# Side-chain changes in a minibinder against mitochondrial 5-demethoxyubiquinone hydroxylase

Target, mitochondrial 5-demethoxyubiquinone hydroxylase: MLDRILRVDHAGEYGANRIYAGQMAVLGRTRIGPLIQEMWDQEKKHLAKFNEILAESRVRPTALLPLWNIAGFALGASTALLGKECAMACTVAVEESISEHYNSQIRALMEKDPERYTELLHVIKEFRDDEMEHHDTGLEHEAETVPGYWLIKNAIQLGCKVAIYASERV

Starting binder, 83 residues: SRHKAIVKRLSRQEDRAVHQAKASDFDKKLLIKNARQVQTLLRKLIAEAPKFKNDPLMYFFVLDQIELFKYEIRLIIRLIRRQ

This is the structural model for those sequences.
């Protein structure tokens, strides 16, 4: 259980990092660039924290990181090319999936052995709260105004579910 | 073990609320019904929270669940306004 949680959380933070990098490549010099940079800087801190935790716990990262490097960057860049609203729709979809996954992990850890995992519970909650803030930011920046928003959101979230399933196993 | 039963109960309540929210994304009448149900759960949880004040881990979890229900209500209200 612990190995799968840490591997997936690390992969998710890695993927989010790549998505923001792709968005910055397209929108970094625009008015929304500082906002995307702020969110990316938080994801860098999240990724650094899970790198530290994986090393301390001797948990291997997913073998799929090279795939998520390319897929995340391509997703971030391609949605940003369609405009800032589509980039924010991507952010909303991804952050919702990550937040829901973190919530399920908090519940699982609380059910099994919360006293053993107190520090991890606080880390996951803090990072989940940051992701919920990014989700709100995306909604505030007109993510829902994108034509086909519902289709785009569901497609990205299906991809997130597949990525989570694969990353905890591979 | 009393913690495990309480955690299971609160987890089921949250799962039900999230599932109902997703099921009602396209129906204003269902969104309003779901918002009322989540508000009822939030009110009960706020009232229950002081019982856990001397149990730091359960207090952490209960406060976290309160935050999640508040967030869910905000999202439902946002969806209602977009209808």
């Amino acid at each position: 259980m612990l190995d799968r949680i840490l591997r997936v959380d690390h992969a998710g933070e890695y993927g989010a990092n790549r998505i923001y990098a792709g968005q910055m490549a397209v929108l970094g010099r625009t008015r929304i660039g500082p906002l995307i940079q702020e969110m990316w800087d938080q994801e860098k801190k999240h990724l650094a924290k899970f790198n530290e935790i994986l090393a301390e716990s001797r948990v291997r990262p997913t073998a799929l990181l090279p795939l998520w490097n390319i897929a995340g960057f391509a997703l971030g860049a391609s949605t940003a090319l369609l405009g800032k609203e589509c980039a924010m729709a991507c952010t909303v979809a991804v952050e919702e999936s990550i937040s829901e996954h973190y919530n399920s992990q908090i519940r699982a850890l609380m059910e099994k052995d919360p006293e053993r995992y107190t520090e991890l519970l606080h880390v996951i909650k803090e990072f989940r709260d940051d992701e919920m803030e990014h989700h709100d930011t995306g909604l505030e920046h007109e993510a829902e105004t994108v034509p086909g928003y519902w289709l785009i959101k569901n497609a990205i979230q299906l991809g997130c579910k597949v990525a989570i399933y694969a990353s905890e196993r591979v | 073990s009393r913690h495990k039963a309480i955690v299971k109960r609160l987890s089921r309540q949250e799962d039900r609320a999230v599932h109902q929210a997703k099921a009602s994304d396209f129906d204003k009448k269902l969104l309003i019904k779901n918002a009322r149900q989540v508000q009822t759960l939030l009110r009960k949880l706020i009232a229950e929270a002081p019982k856990f004040k001397n149990d730091p881990l359960m207090y952490f979890f209960v406060l976290d669940q309160i935050e999640l229900f508040k967030y869910e209500i905000r999202l439902i209200i946002r969806l209602i306004r977009r209808q």

The site was a helical surface mixing charged and nonpolar side chains. The binder's first helix lay against target R107, M110 and E111, and a loop reached target W150. Its third helix ran from target P114 past K125, R128 and M132 to E144. All structures and binding outcomes here were computed rather than measured.

## D64E

Consider D64E, which greatly worsened predicted binding relative to the starting design. Binder D64 had formed salt bridges with target K125 and R128. Glutamate kept the charge, yet the variant could not be placed reliably, suggesting that the longer side chain fitted these partners poorly.

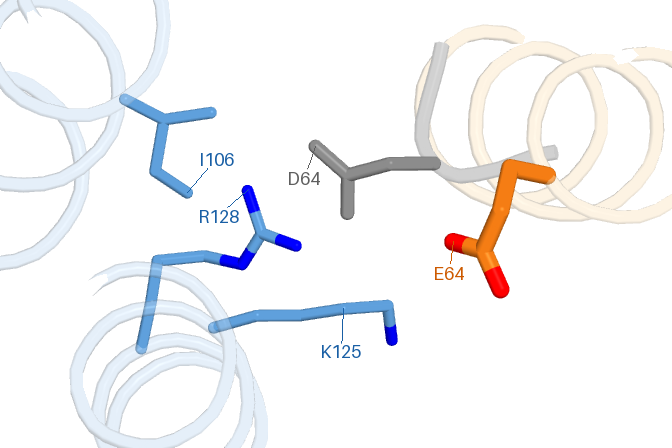
D64E overlaid on the earlier pose near target I106, K125 and R128, with the old side chain gray, the new one orange and target residues blue. Each close-up shows one of several predicted models, with close polar atoms joined by dashes; the text goes by what most predictions agree on, which may be fewer bonds.

## D64Q, L75Y and R78F

With D64Q, L75Y and R78F, predicted binding came out far weaker than for the running best. Binder L75 had rested against target H135, and binder R78 had hydrogen-bonded to the backbone of target L139. Losing that bond or the charge at position 64 could explain the result, but the changes were not separated.

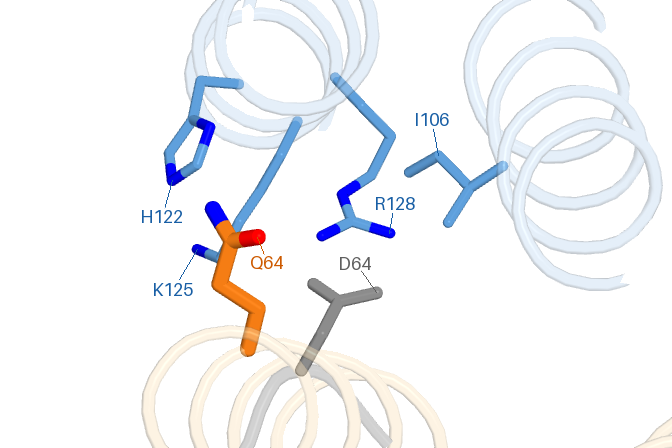
D64Q overlaid on the earlier pose, with target I106, H122, K125 and R128.

## F60Q

Variant F60Q behaved as a severely compromised binder in the prediction. The ring had lain against target L121, H122 and K125. Polar glutamine probably covered this patch less well, and no dependable binding arrangement emerged.

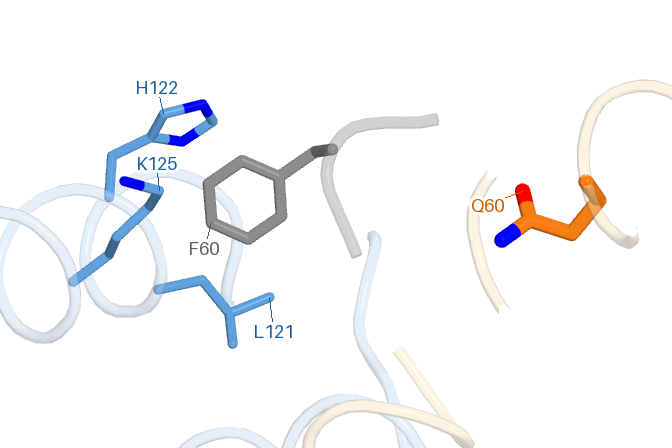
F60Q on the earlier pose, beside target L121, H122 and K125.

## K8N

When K8N was introduced into the running best, predicted binding declined. Binder K8 had leaned against target E111. Asparagine, shorter and lacking lysine's long hydrocarbon stem, may have lost that contact, although the variant's placement was uncertain.

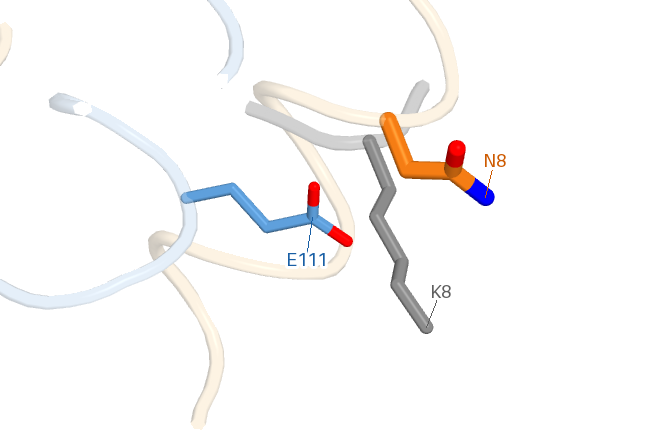
K8N beside target E111.

## L57P

Against the target, the L57P variant was predicted to perform far worse than the running best. Binder L57 had nestled against target P114, E115 and T118. Proline offers less reach and constrains the backbone, so it may have disturbed both this packing and the third helix.

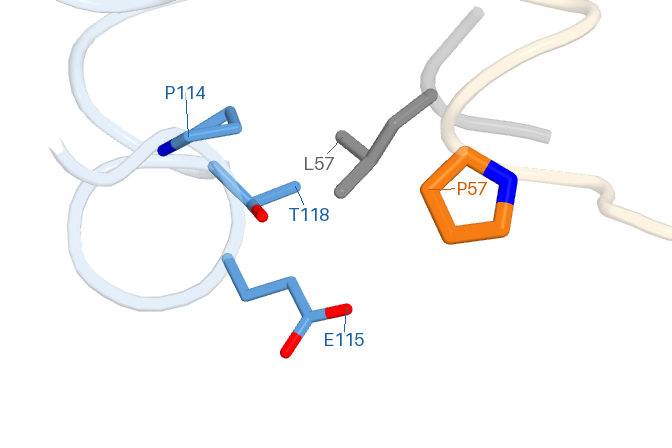
L57P on the earlier pose, with target P114, E115 and T118.

## L57K

If L57K were made, binding would probably be severely compromised. Lysine suits a helix and could in principle pair with target E115, yet the complex was poorly defined. Together with the proline result, this suggested that the patch favored leucine's branched, nonpolar shape.

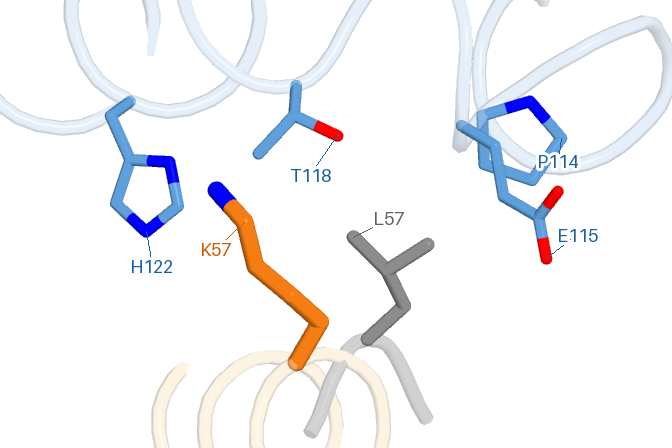
L57K on the earlier pose, with target P114, E115, T118 and H122.

## S11D, F61Y and E67D

Consider S11D, F61Y and E67D, which together sharply worsened predicted binding. Binder S11 had touched target R107, binder F61 had sat against target I106, R107 and M110, and binder E67 had paired with target K125. A hydroxyl in the largely nonpolar patch or a shortened salt-bridge partner might have been costly, but no single cause was isolated.

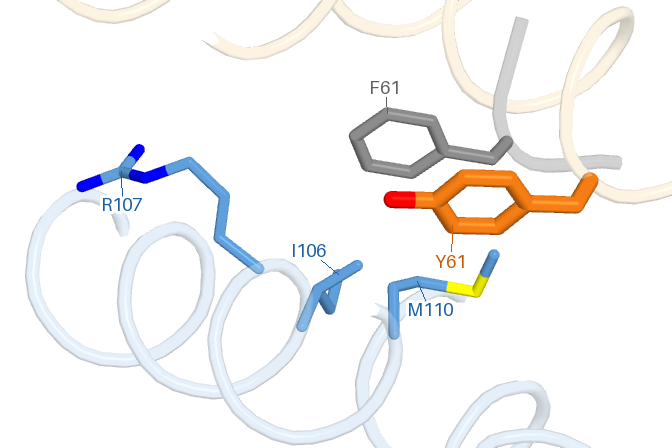
F61Y on the earlier pose, among target I106, R107 and M110.

## R78K

With R78K, modelled binding came out far weaker than for the running best. Binder R78 had packed against target L139 and hydrogen-bonded to its backbone. Lysine preserved the charge, so arginine's reach and broad hydrogen-bonding head probably mattered.

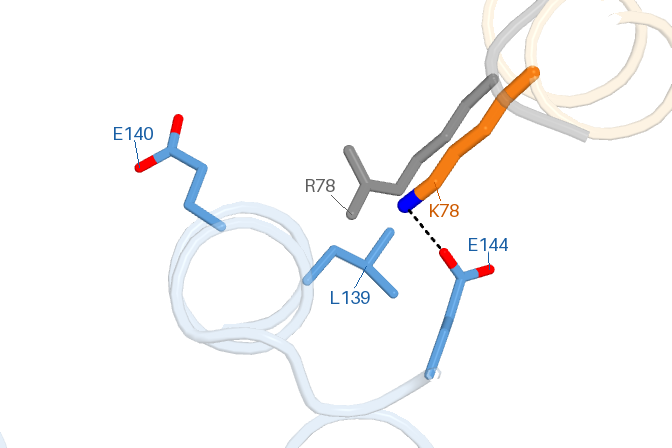
R78K near target L139, E140 and E144.

## M58A, D64R and R74F

The variant with M58A, D64R and R74F behaved as a much poorer binder in the prediction. Binder M58 had only grazed target M110, whereas binder R74 had formed a salt bridge with target D136. Phenylalanine could not keep that bridge, and arginine at position 64 would face positive target K125 and R128. Either change could have hurt.

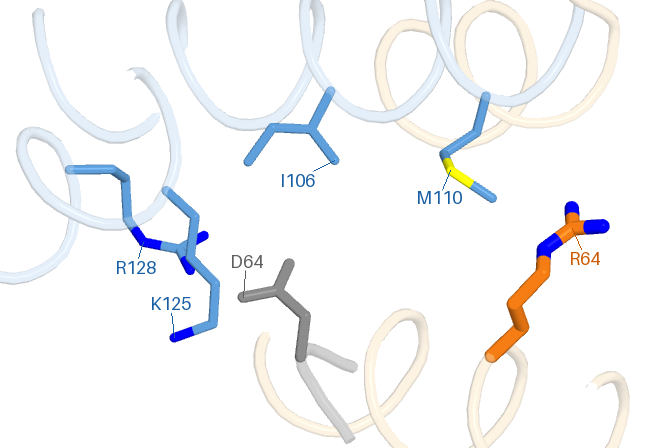
D64R on the earlier pose, with target I106, M110, K125 and R128.

## K8F

When K8F was introduced, predicted binding improved, and this variant replaced the starting design as the running best. Lysine had contacted target E111, while phenylalanine also covered target M110, a plausible nonpolar partner for its ring. The binder shifted, and its V7 and S11 lost their packing contacts, a cost that the ring apparently outweighed.

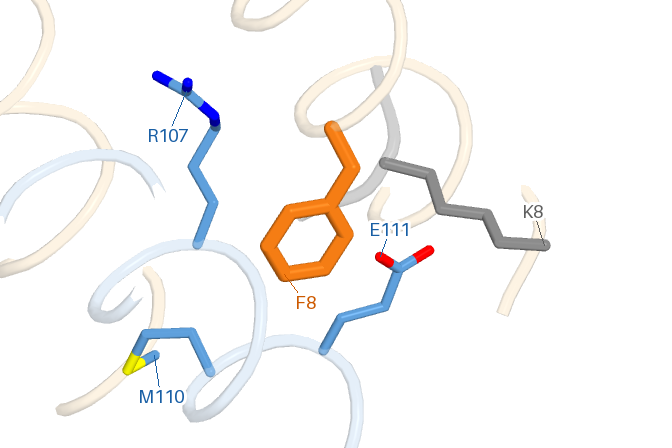
K8F with target R107, M110 and E111.

## D15Q, L57V and M58Q

The variant with D15Q, L57V and M58Q was predicted to perform worse than the running best. Binder D15 and M58 had brushed target R107 and M110 respectively, and neither glutamine held a steady contact. Binder position 57 left target P114 and E115 and merely grazed target A25. The binder moved toward target Y14 and A55, so the result could not be assigned to one local loss.

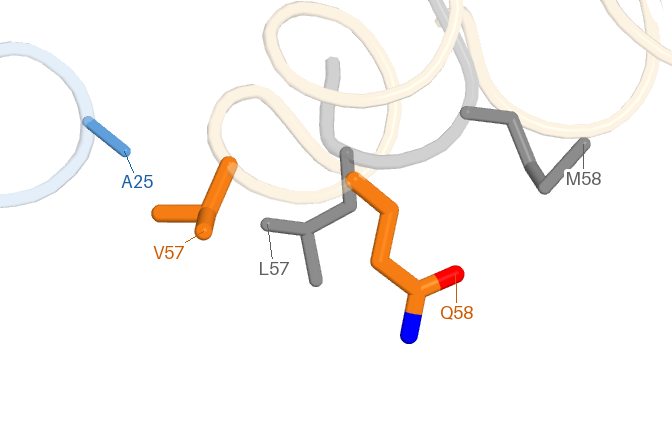
L57V and M58Q near target A25, with the old binder overlaid on the new pose.

## F8K, F60N and F61N

If F8K, F60N and F61N were made, binding would probably be greatly weakened. These changes stripped away rings that had covered target I106, R107, M110, E111 and K125. Lost nonpolar packing was a likely cause, though no reliable complex was available to show it.

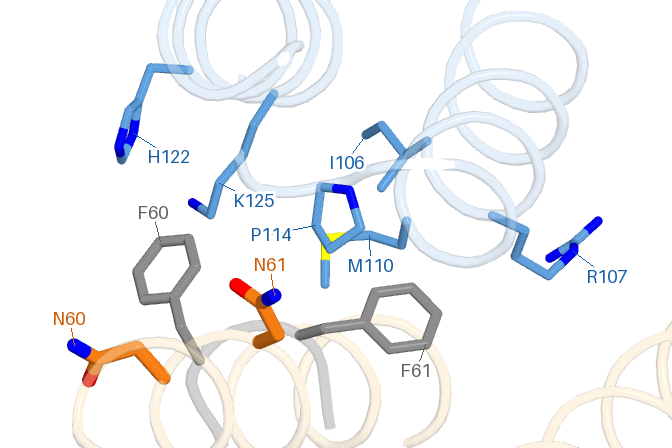
F61N and F60N on the earlier pose, with target I106, R107, M110, P114, H122 and K125.

## F61R

Consider F61R, which greatly worsened predicted binding by itself. The ring had lain against target I106, R107 and M110. Arginine would bring charge into that largely nonpolar contact, beside another arginine, which probably explained the poor fit.

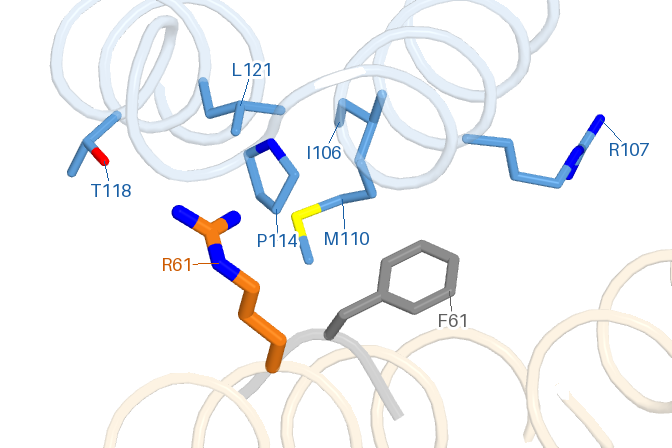
F61R on the earlier pose, with target residues including I106, R107 and M110.

## M58W, D64T and Y71E

With M58W, D64T and Y71E, computed binding came out far weaker than for the running best. Threonine could not retain the salt bridges to target K125 and R128. Binder Y71 had hydrogen-bonded to target H135 and D136, where glutamate risked repulsion from the aspartate. Neither effect could be separated from the added bulk at binder position 58.

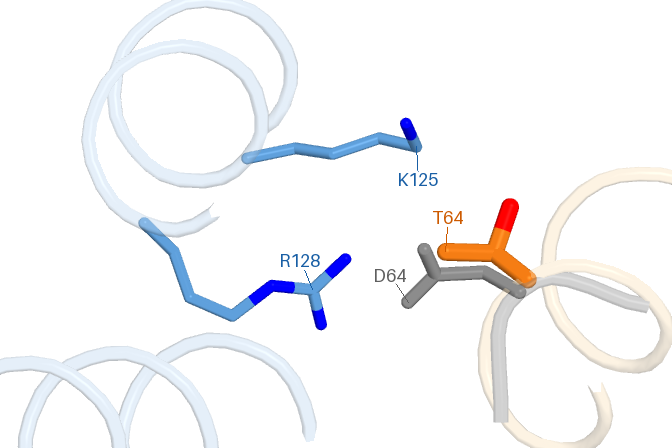
D64T on the earlier pose, beside target K125 and R128.

## Y71H

Variant Y71H behaved as a greatly improved binder in the prediction and became the running best, retaining K8F. Histidine kept the packing against target M132 and the hydrogen bond to target D136, but gave up the bond to target H135. The binder shifted, so the smaller ring may have allowed better seating, but the contacts alone did not explain so large a gain.

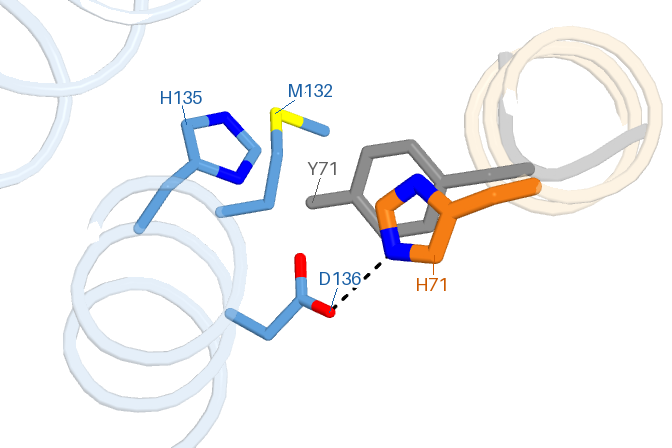
Y71H with target M132, H135 and D136.

## F8I, F60D and R78E

When F8I, F60D and R78E were introduced, predicted binding declined steeply. The two rings had covered target M110 and E111, and target H122 and K125, respectively. Binder R78 had by now formed a salt bridge with target E144, which glutamate would tend to repel. Lost packing and reversed charge may both have contributed.

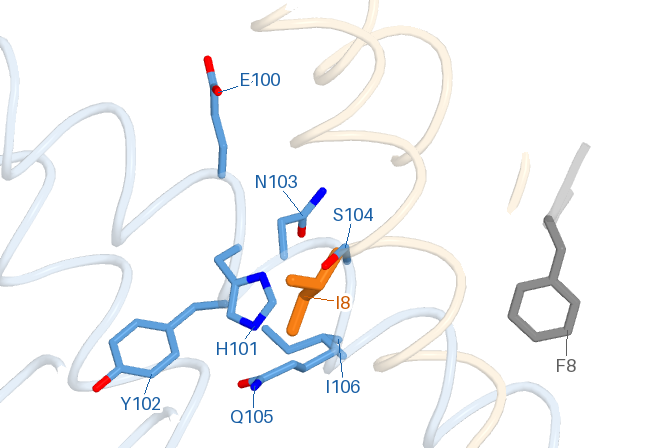
F8I on the earlier pose, with target residues E100 through I106.

## D15Q

The D15Q variant was predicted to perform far worse than the running best, in which binder D15 formed a salt bridge with target R107. Neutral glutamine found no lasting partner, and the binder adopted a different pose. The bridge may therefore have helped to orient this particular design.

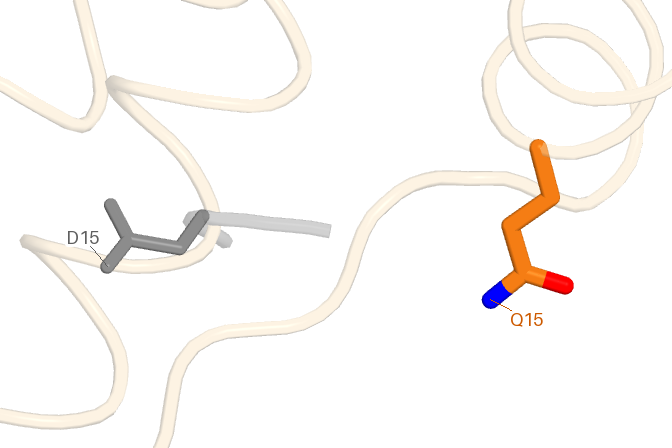
D15Q with the old binder overlaid on the new pose and no target residue close enough to draw.

## S11L, D25P and H71Y

If S11L, D25P and H71Y were made, binding would probably improve, and this variant became the running best. Binder S11 had hydrogen-bonded to target R107, whereas leucine packed against it and bonded through its own backbone. In the loop, binder D25 had lacked a steady partner, while proline met the ring of target W150. The restored tyrosine regained its hydrogen bond to target H135.

Elsewhere, binder K4 gained hydrogen bonds to the backbone of target M110 and E111, and binder D15 lost its salt bridge. Added nonpolar packing may have driven the gain, but none of the changes could be credited alone, and histidine had earlier outperformed tyrosine in a direct comparison.

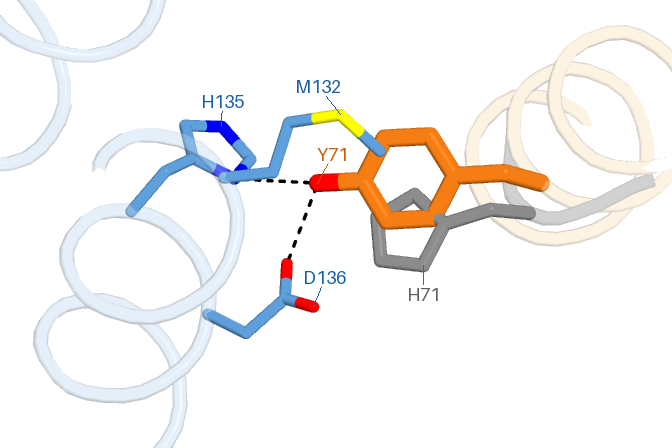
H71Y with target M132, H135 and D136.

## The overall best design

The best design carried K8F, S11L and D25P, and its predicted binding was far better than that of the start: SRHKAIVFRLLRQEDRAVHQAKASPFDKKLLIKNARQVQTLLRKLIAEAPKFKNDPLMYFFVLDQIELFKYEIRLIIRLIRRQ

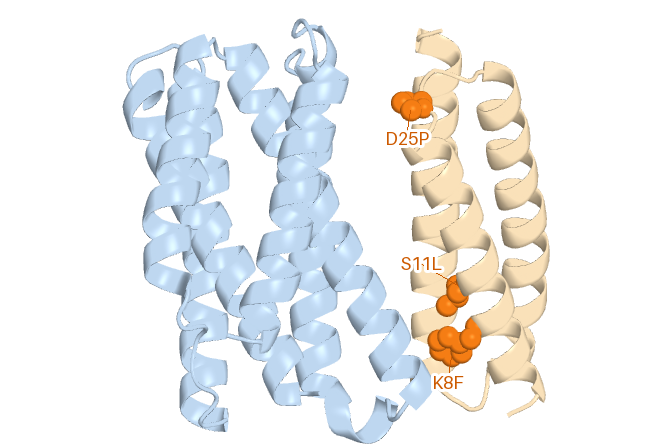
The final complex, with the target pale blue, the binder pale orange and the side chains changed by K8F, S11L and D25P as orange spheres.

## What this target wants from a binder

The predictions favored nonpolar packing around target I106, R107 and M110, supplied by phenylalanines at binder positions 8 and 61, with leucine at 57 against target P114. They also favored phenylalanine over glutamine at binder position 60, although that ring was not among the final contacts. Binder L11 against target R107 and binder P25 against target W150 were supported only as part of a combination.

Among charged residues, the predictions favored a short aspartate at binder position 64 for target K125 and R128, and arginine at 78 for target L139 and E144. Aspartate at binder position 15 mattered in a design where it paired with target R107. Binder position 71 suited a hydrogen-bonding ring facing target M132 and D136, with histidine ahead when compared alone and tyrosine present in the best design.

The predictions argued against polar or charged replacements for the main nonpolar contacts, proline at binder position 57, and even charge-preserving changes of length or shape at 64 and 78.